# Reshaping a minibinder for an LprI family protein

The starting design was a helical minibinder of 74 residues, set against a lysozyme inhibitor LprI family protein from Acinetobacter baumannii. All complexes described here were computer models, and the binding outcomes were predicted from them rather than measured.

Target sequence, possibly a single domain: MNECYKKEVQKSDKKIMQVYTNYKNTLSANEQKNLLEVQRSWISYKMKQCNFEVASYGTIAGQLHAQCMINMNNRRINELKYMQDCGLESSSNFCMNYRPA

Starting binder: QKFPEGTEISEETARELAEELPPDEREEIRKIIESGDEQHLYDWLAYFAVDQGASTSEAVLRRLAKAMTKVVLA

Predicted structure:
Amino acid sequence: MNECYKKEVQKSDKKIMQVYTNYKNTLSANEQKNLLEVQRSWISYKMKQCNFEVASYGTIAGQLHAQCMINMNNRRINELKYMQDCGLESSSNFCMNYRPA
Amino acid sequence: QKFPEGTEISEETARELAEELPPDEREEIRKIIESGDEQHLYDWLAYFAVDQGASTSEAVLRRLAKAMTKVVLA
């Protein structure tokens, strides 16, 4: 991985972990288990998507992979924050059906 | 909790940890190991540690992930 992008990816990973943990801590034990399974599936998707996007590139593949990882994390952060906000304002997950694009 | 800072992590230690996982998690991590994706292993372990309430340092988790890339699970 390129040296100047390693720090940026590490910051992004810390941010998504904090956002995830904040949301997790608002949930019941059963919901926490389900969220972990969802997050693991998302991690698998992220890795496969980013590996796919850079498969044909040579010397800049590491930089492009890091950009992909950060962008995927930013989108997931928004989703996690939305789900947390939805839970705080509704006893049901009704607002989840109108997930913003 | 299981791995203080500075702990050496051998391939055998990584194998034992993986083999102690519940069957569904062990199968999941086996697939990740077979893919050769060390970053995926690290991510998986990091979220596992958070779920367990463990205070495991990033350095230890990265060393564990690196050791796990070499493990062959039955």

The binder laid its third helix across a helical face of the target. At one end, its Gln39 and His40 rested on target Met47. In the middle, binder Asp43 formed a salt bridge with target Lys46, while binder Tyr47 lay among target Met17, Tyr20, Gln39 and Ile43. Farther along, binder Val50 met target Met17 and Lys24, and binder Asp51 met target Leu36. On the flank, target Arg40 lay against binder Trp44 and paired with Glu25 of the binder's second helix.

Each candidate carried one or more swaps in the current lead, the best design up to that point.

## 1. H40F, A46E and D51Y

Together, H40F, A46E and D51Y were predicted to weaken binding severely. The original residues, all in helix 3, had faced target Ser44 and Met47, Met17, and Leu36, respectively. The candidate could not be placed reliably on the target, so no single swap could be blamed.

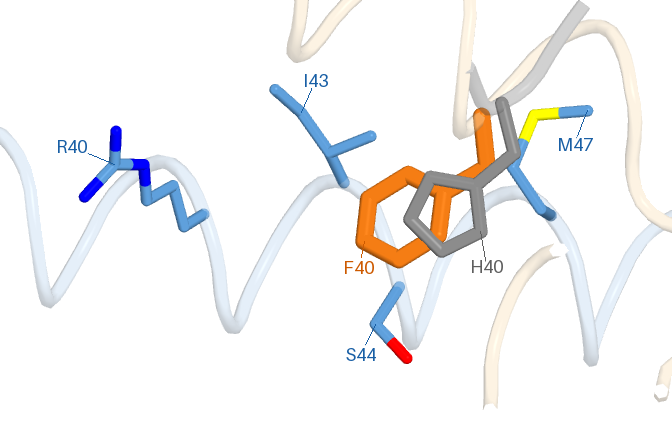
H40F laid onto the earlier pose, with the old side chain gray, the new one orange, and target Arg40, Ile43, Ser44 and Met47 blue. Only one of the repeated predictions is pictured each time, with dashes for its possible hydrogen bonds; the text goes by what most predictions agree on, which may be fewer bonds.

## 2. Y47L

The swap Y47L was predicted to strengthen binding. Leucine gave up tyrosine's hydrogen bond to target Gln39, but kept its packing partners and also reached target Leu36 and Arg40. This largely nonpolar patch probably suited a hydrocarbon side chain better than one bearing a hydroxyl. The candidate became the current lead.

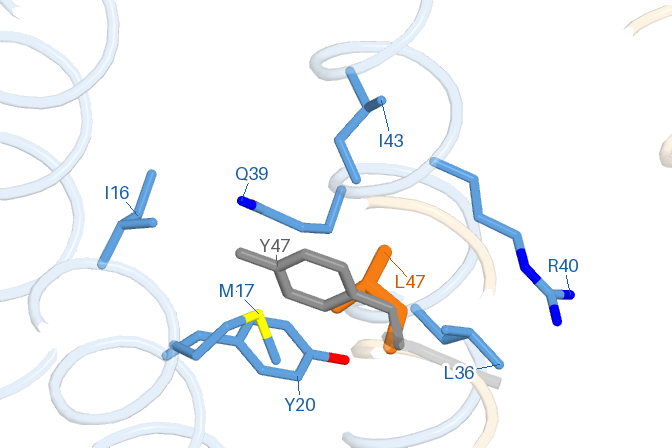
Y47L among target Met17, Tyr20, Leu36, Gln39, Arg40 and Ile43.

## 3. Q52Y

With Q52Y, predicted binding weakened sharply. Binder Gln52, in helix 3, had made no lasting contact with the target, and the tyrosine version had no dependable binding position. The contacts left this loss unexplained.

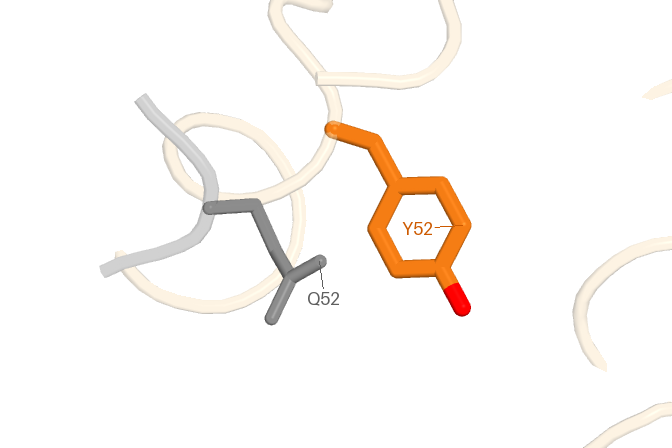
Q52Y laid onto the earlier pose, with no target residue near enough to draw.

## 4. D43W

D43W was predicted to weaken binding greatly. Tryptophan lay against target Asp13, Ile16, Met17 and Ile43, but the salt bridge to target Lys46 disappeared, and binder Gln39 and Tyr42 lost their hold on target Asp13. The bulky ring may have disturbed the seating of the helix.

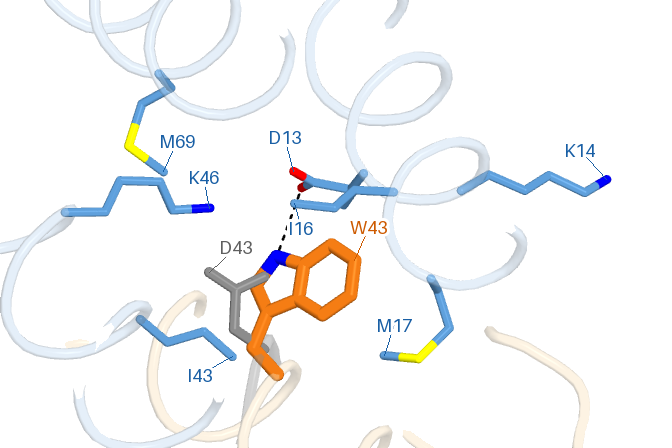
D43W beside target Asp13, Ile16, Met17, Ile43 and Lys46.

## 5. Q39L

Q39L left predicted binding about the same. Binder Gln39 had hydrogen-bonded to target Asp13 and touched target Met47 and Met69, whereas leucine kept only Met47. The lost contacts apparently mattered little, and the swap was not retained.

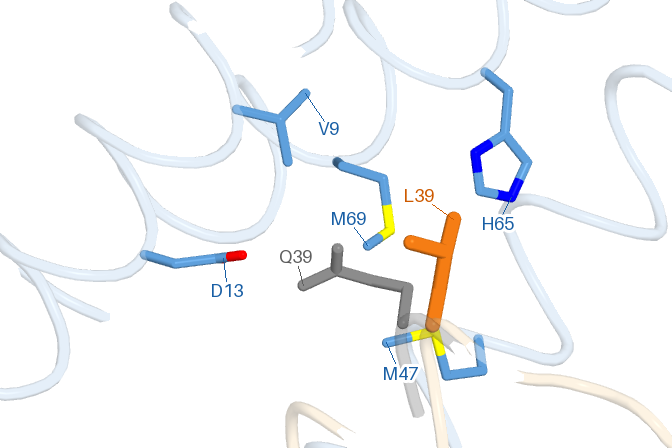
Q39L near target Asp13, Met47 and Met69.

## 6. R62L

The helix 4 swap R62L made no appreciable difference to predicted binding. It removed a salt bridge to target Asp13, and leucine found no partner in its place. Charge pairs often contribute little when water can solvate both groups, which may have applied here. The current lead kept arginine.

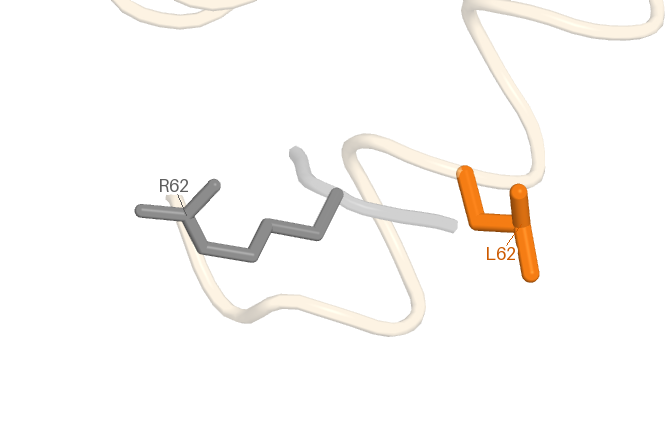
R62L with the old binder laid onto the new pose and no target residue close enough to show.

## 7. A46L

A46L was predicted to strengthen binding. Alanine, in helix 3, had only grazed target Met17, while leucine settled against both Met17 and Asp13, plausibly filling spare room. Binder Asp51 also gained polar bonds to target Tyr20 and Lys24, although binder Gln39 and Tyr42 released target Asp13. This candidate, carrying Y47L and A46L, became the current lead.

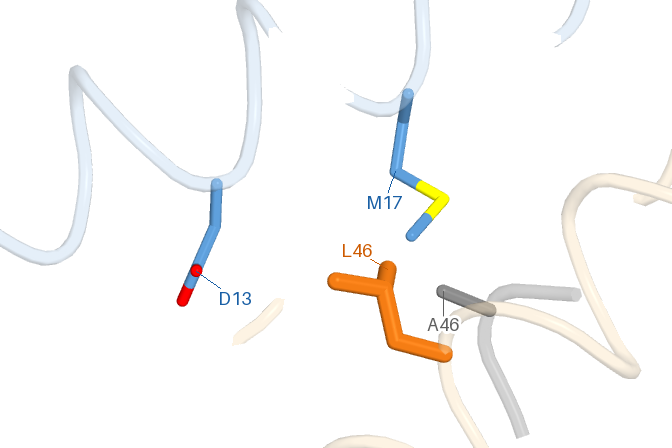
A46L beside target Asp13 and Met17.

## 8. E11D, T13E and D43L

Combining E11D, T13E and D43L strengthened predicted binding. Binder Asp43 had paired with target Lys46 but also sat near the negative charge of target Asp13. Leucine removed both attraction and repulsion, and packed against target Asp13 and Ile43. The other swaps lay in helix 1 without steady target contacts, making D43L the likeliest cause, though it was never tested alone. All three passed into the current lead.

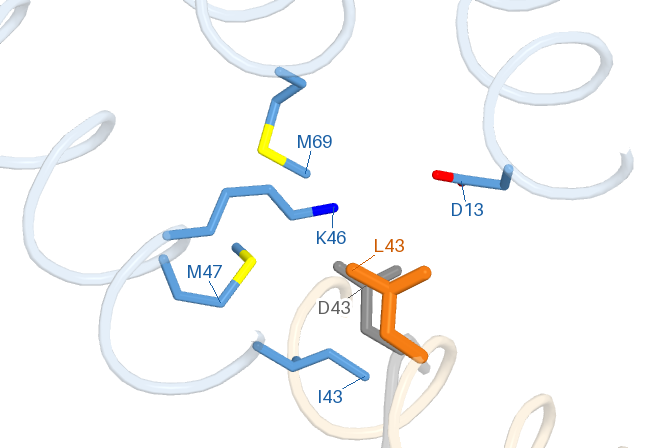
D43L among target Asp13, Ile43, Lys46 and Met47.

## 9. L43A, F48L and V50A

The candidate bearing L43A, F48L and V50A was predicted to bind more weakly. Binder Ala43 only brushed target Ile43 and Met47. Binder position 48 still skimmed target Arg40, and position 50 still met target Met17. Lost packing at position 43 was a reasonable explanation, but the swaps' effects could not be separated.

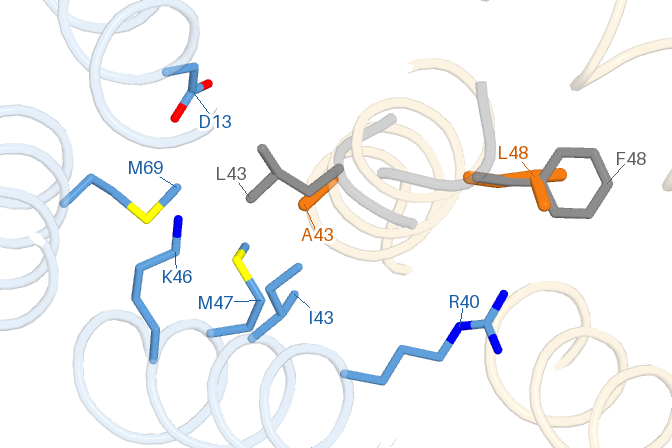
L43A and F48L with target Asp13, Arg40, Ile43 and Met47.

## 10. E28A

Predicted binding was essentially unchanged by E28A. Binder Glu28, in helix 2, had made only glancing contact with target Arg40, so alanine seemingly removed little of value. The swap was not carried forward.

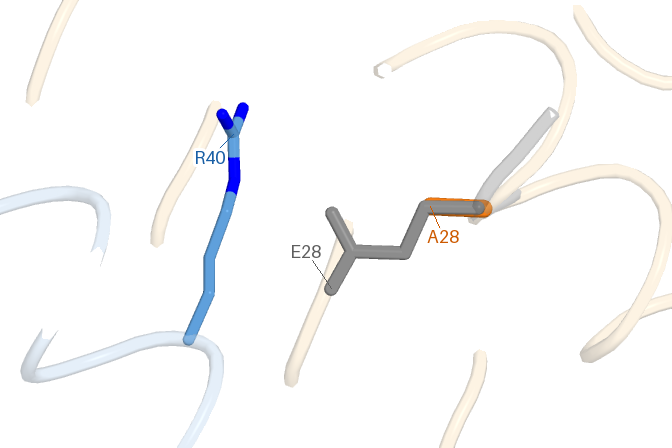
E28A near target Arg40.

## 11. W44E

W44E was predicted to weaken binding. Tryptophan had packed against target Arg40, and glutamate replaced that contact with a salt bridge. A broad aromatic ring can cover arginine's flat charged group, and this was probably worth more than another charge pair with a residue already engaged by binder Glu25.

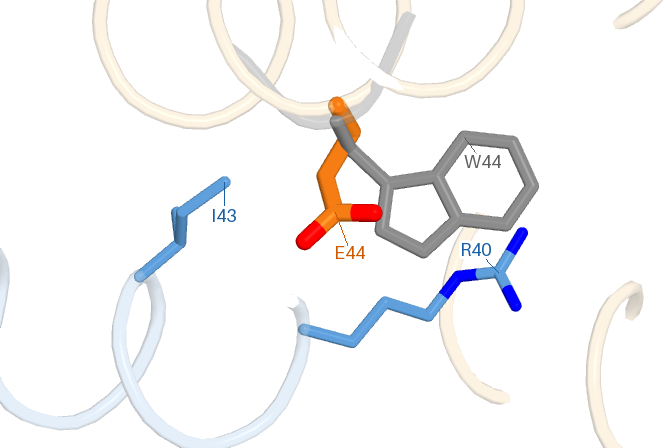
W44E beside target Arg40 and Ile43.

## 12. L47S

L47S weakened predicted binding by a wide margin. Serine hydrogen-bonded to target Arg40 but surrendered all of leucine's packing, including that on target Met17, Tyr20, Leu36 and Ile43. A small polar group presumably left the centre of the interface unfilled.

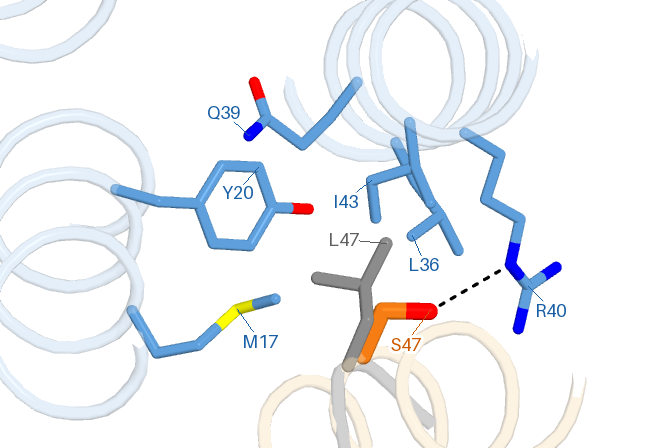
L47S among target Met17, Tyr20, Leu36, Arg40 and Ile43.

## 13. D51S

D51S had little effect on predicted binding. Serine stayed against target Leu36 but lost aspartate's hydrogen bonds to target Tyr20 and Lys24, along with the Lys24 salt bridge. Either these counted for little, or new hydrogen bonds from binder Gln1 and Glu5 to target Lys24 and Asn25 compensated. Asp51 remained in the current lead.

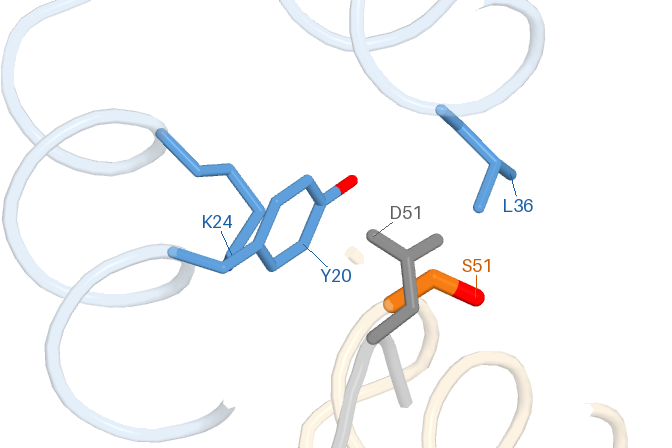
D51S with target Tyr20, Lys24 and Leu36.

## 14. L46T

The swap L46T was predicted to weaken binding. Threonine still touched target Met17, but it is shorter, more polar and less suited to a helix than leucine, any of which could have mattered. Binder Asp51 also lost its bonds to target Lys24, though D51S had suggested that these were dispensable.

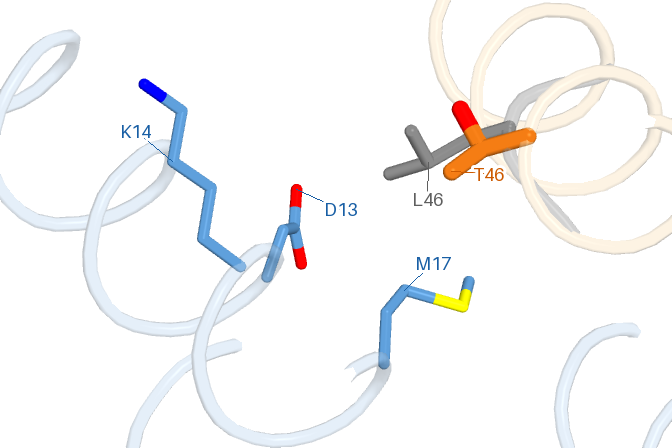
L46T near target Asp13, Lys14 and Met17.

## 15. L47F

With L47F, predicted binding held roughly level. Phenylalanine kept contact with target Met17, Tyr20, Gln39 and Ile43, trading Leu36 and Arg40 for Ile16. A ring therefore seemed acceptable, pointing to the hydroxyl as tyrosine's drawback, although the surrounding binder had since changed. The current lead retained leucine.

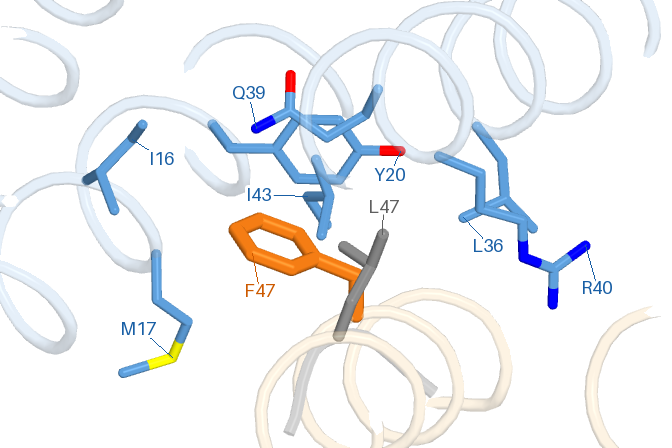
L47F among target Ile16, Met17, Tyr20, Gln39 and Ile43.

## 16. E25D, L47M and F48V

Made together, E25D, L47M and F48V were predicted to weaken binding greatly. Binder Asp25 kept the salt bridge to target Arg40 without packing against it, and binder Met47 failed to reach target Leu36 and Arg40. Binder Val48 only skimmed target Arg40, as phenylalanine had, but might have supported the binder's fold less well. The contacts did not single out a cause.

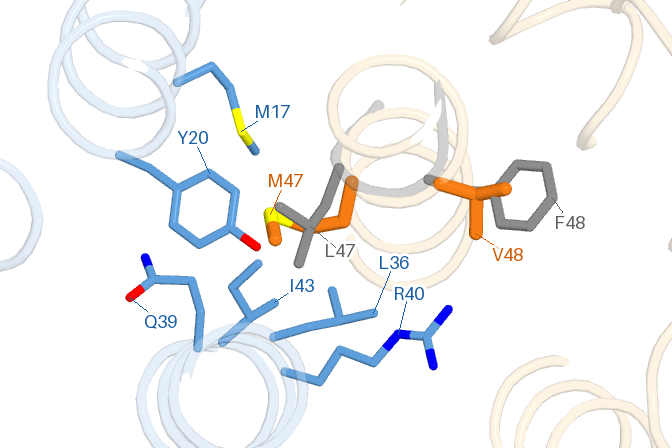
L47M and F48V with target Met17, Tyr20, Leu36 and Arg40.

## 17. E25R, L47F and V50A

Predicted binding weakened steeply with E25R, L47F and V50A. Binder Arg25 put a positive charge beside target Arg40, replacing the salt bridge, and binder Trp44 lost its contact there. Binder Ala50 still touched target Met17. Since L47F alone had been tolerated, repulsion was the leading suspect, though V50A may have contributed.

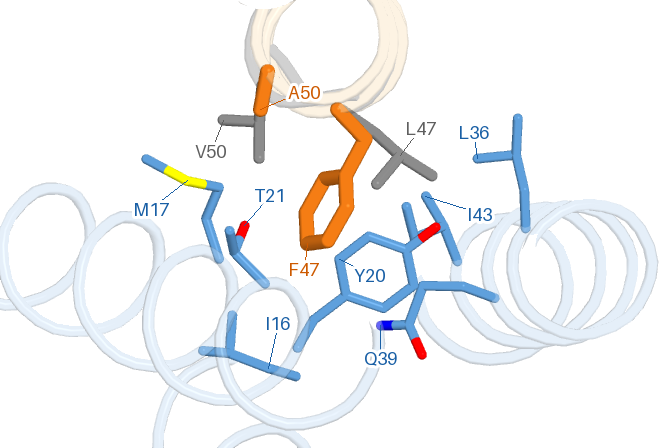
L47F and V50A with target Ile16, Met17, Tyr20 and Thr21.

## 18. H40N

H40N alone was predicted to weaken binding severely. Histidine had rested on target Ser44 and Met47, while asparagine scarcely reached Met47. Asparagine can mimic some of histidine's hydrogen bonding, so the result suggested that the ring's size and shape mattered here.

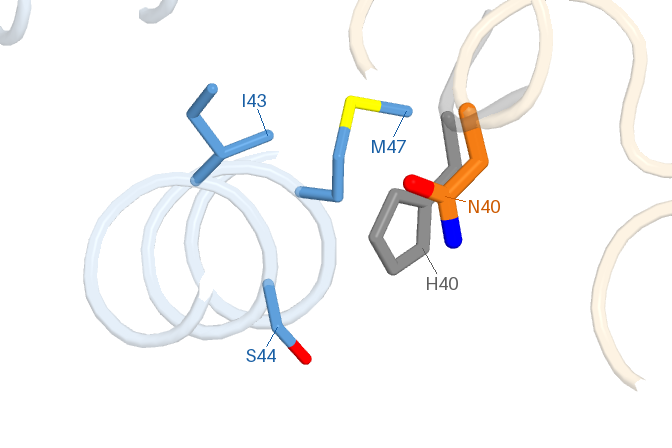
H40N beside target Ile43, Ser44 and Met47.

## 19. E25D

On its own, E25D left predicted binding much as it was, and it was not adopted. The shorter acid lost its packing against target Arg40 but preserved the salt bridge, suggesting that charge mattered more than length. The large loss in candidate 16 therefore probably involved L47M, F48V or the combination of swaps.

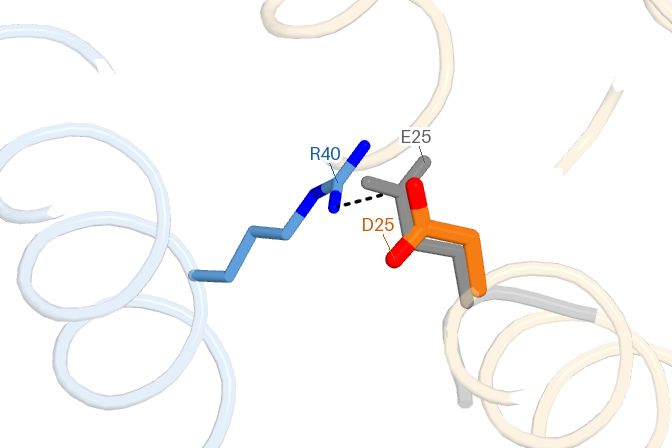
E25D beside target Arg40.

## The resulting design

Candidate 8 was the best design overall, carrying E11D, T13E, D43L, A46L and Y47L. It was predicted to bind far more strongly than the starting design, and its interface was modelled with confidence.

Final binder: QKFPEGTEISDEEARELAEELPPDEREEIRKIIESGDEQHLYLWLLLFAVDQGASTSEAVLRRLAKAMTKVVLA

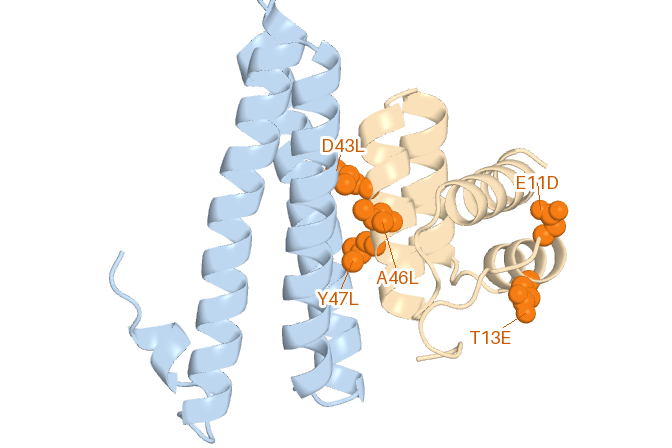
The final complex, with the target pale blue, the binder pale orange and side chains that differ from the start as orange spheres.

## What this target wants from a binder

The predictions favored a helix presenting a nonpolar face to target Met17, Tyr20 and Ile43. Binder position 47 formed its centre and did best with leucine or phenylalanine, less well with tyrosine and very poorly with serine. Leucine outperformed alanine and threonine at position 46. At position 43, tryptophan was strongly disfavored, while the case for leucine over aspartate or alanine rested on combined swaps.

Around this face, the models favored binder His40 against target Ser44 and Met47, and binder Trp44 together with an acid at position 25 against target Arg40. Binder positions 28, 39, 51 and 62 each tolerated the loss of a polar or charged side chain's contacts, whereas tyrosine at position 52 was costly for unclear reasons.

The predictions argued against shrinking the main packing residues, trading their broad contacts for a lone hydrogen bond or salt bridge and, less certainly, placing a positive charge beside target Arg40.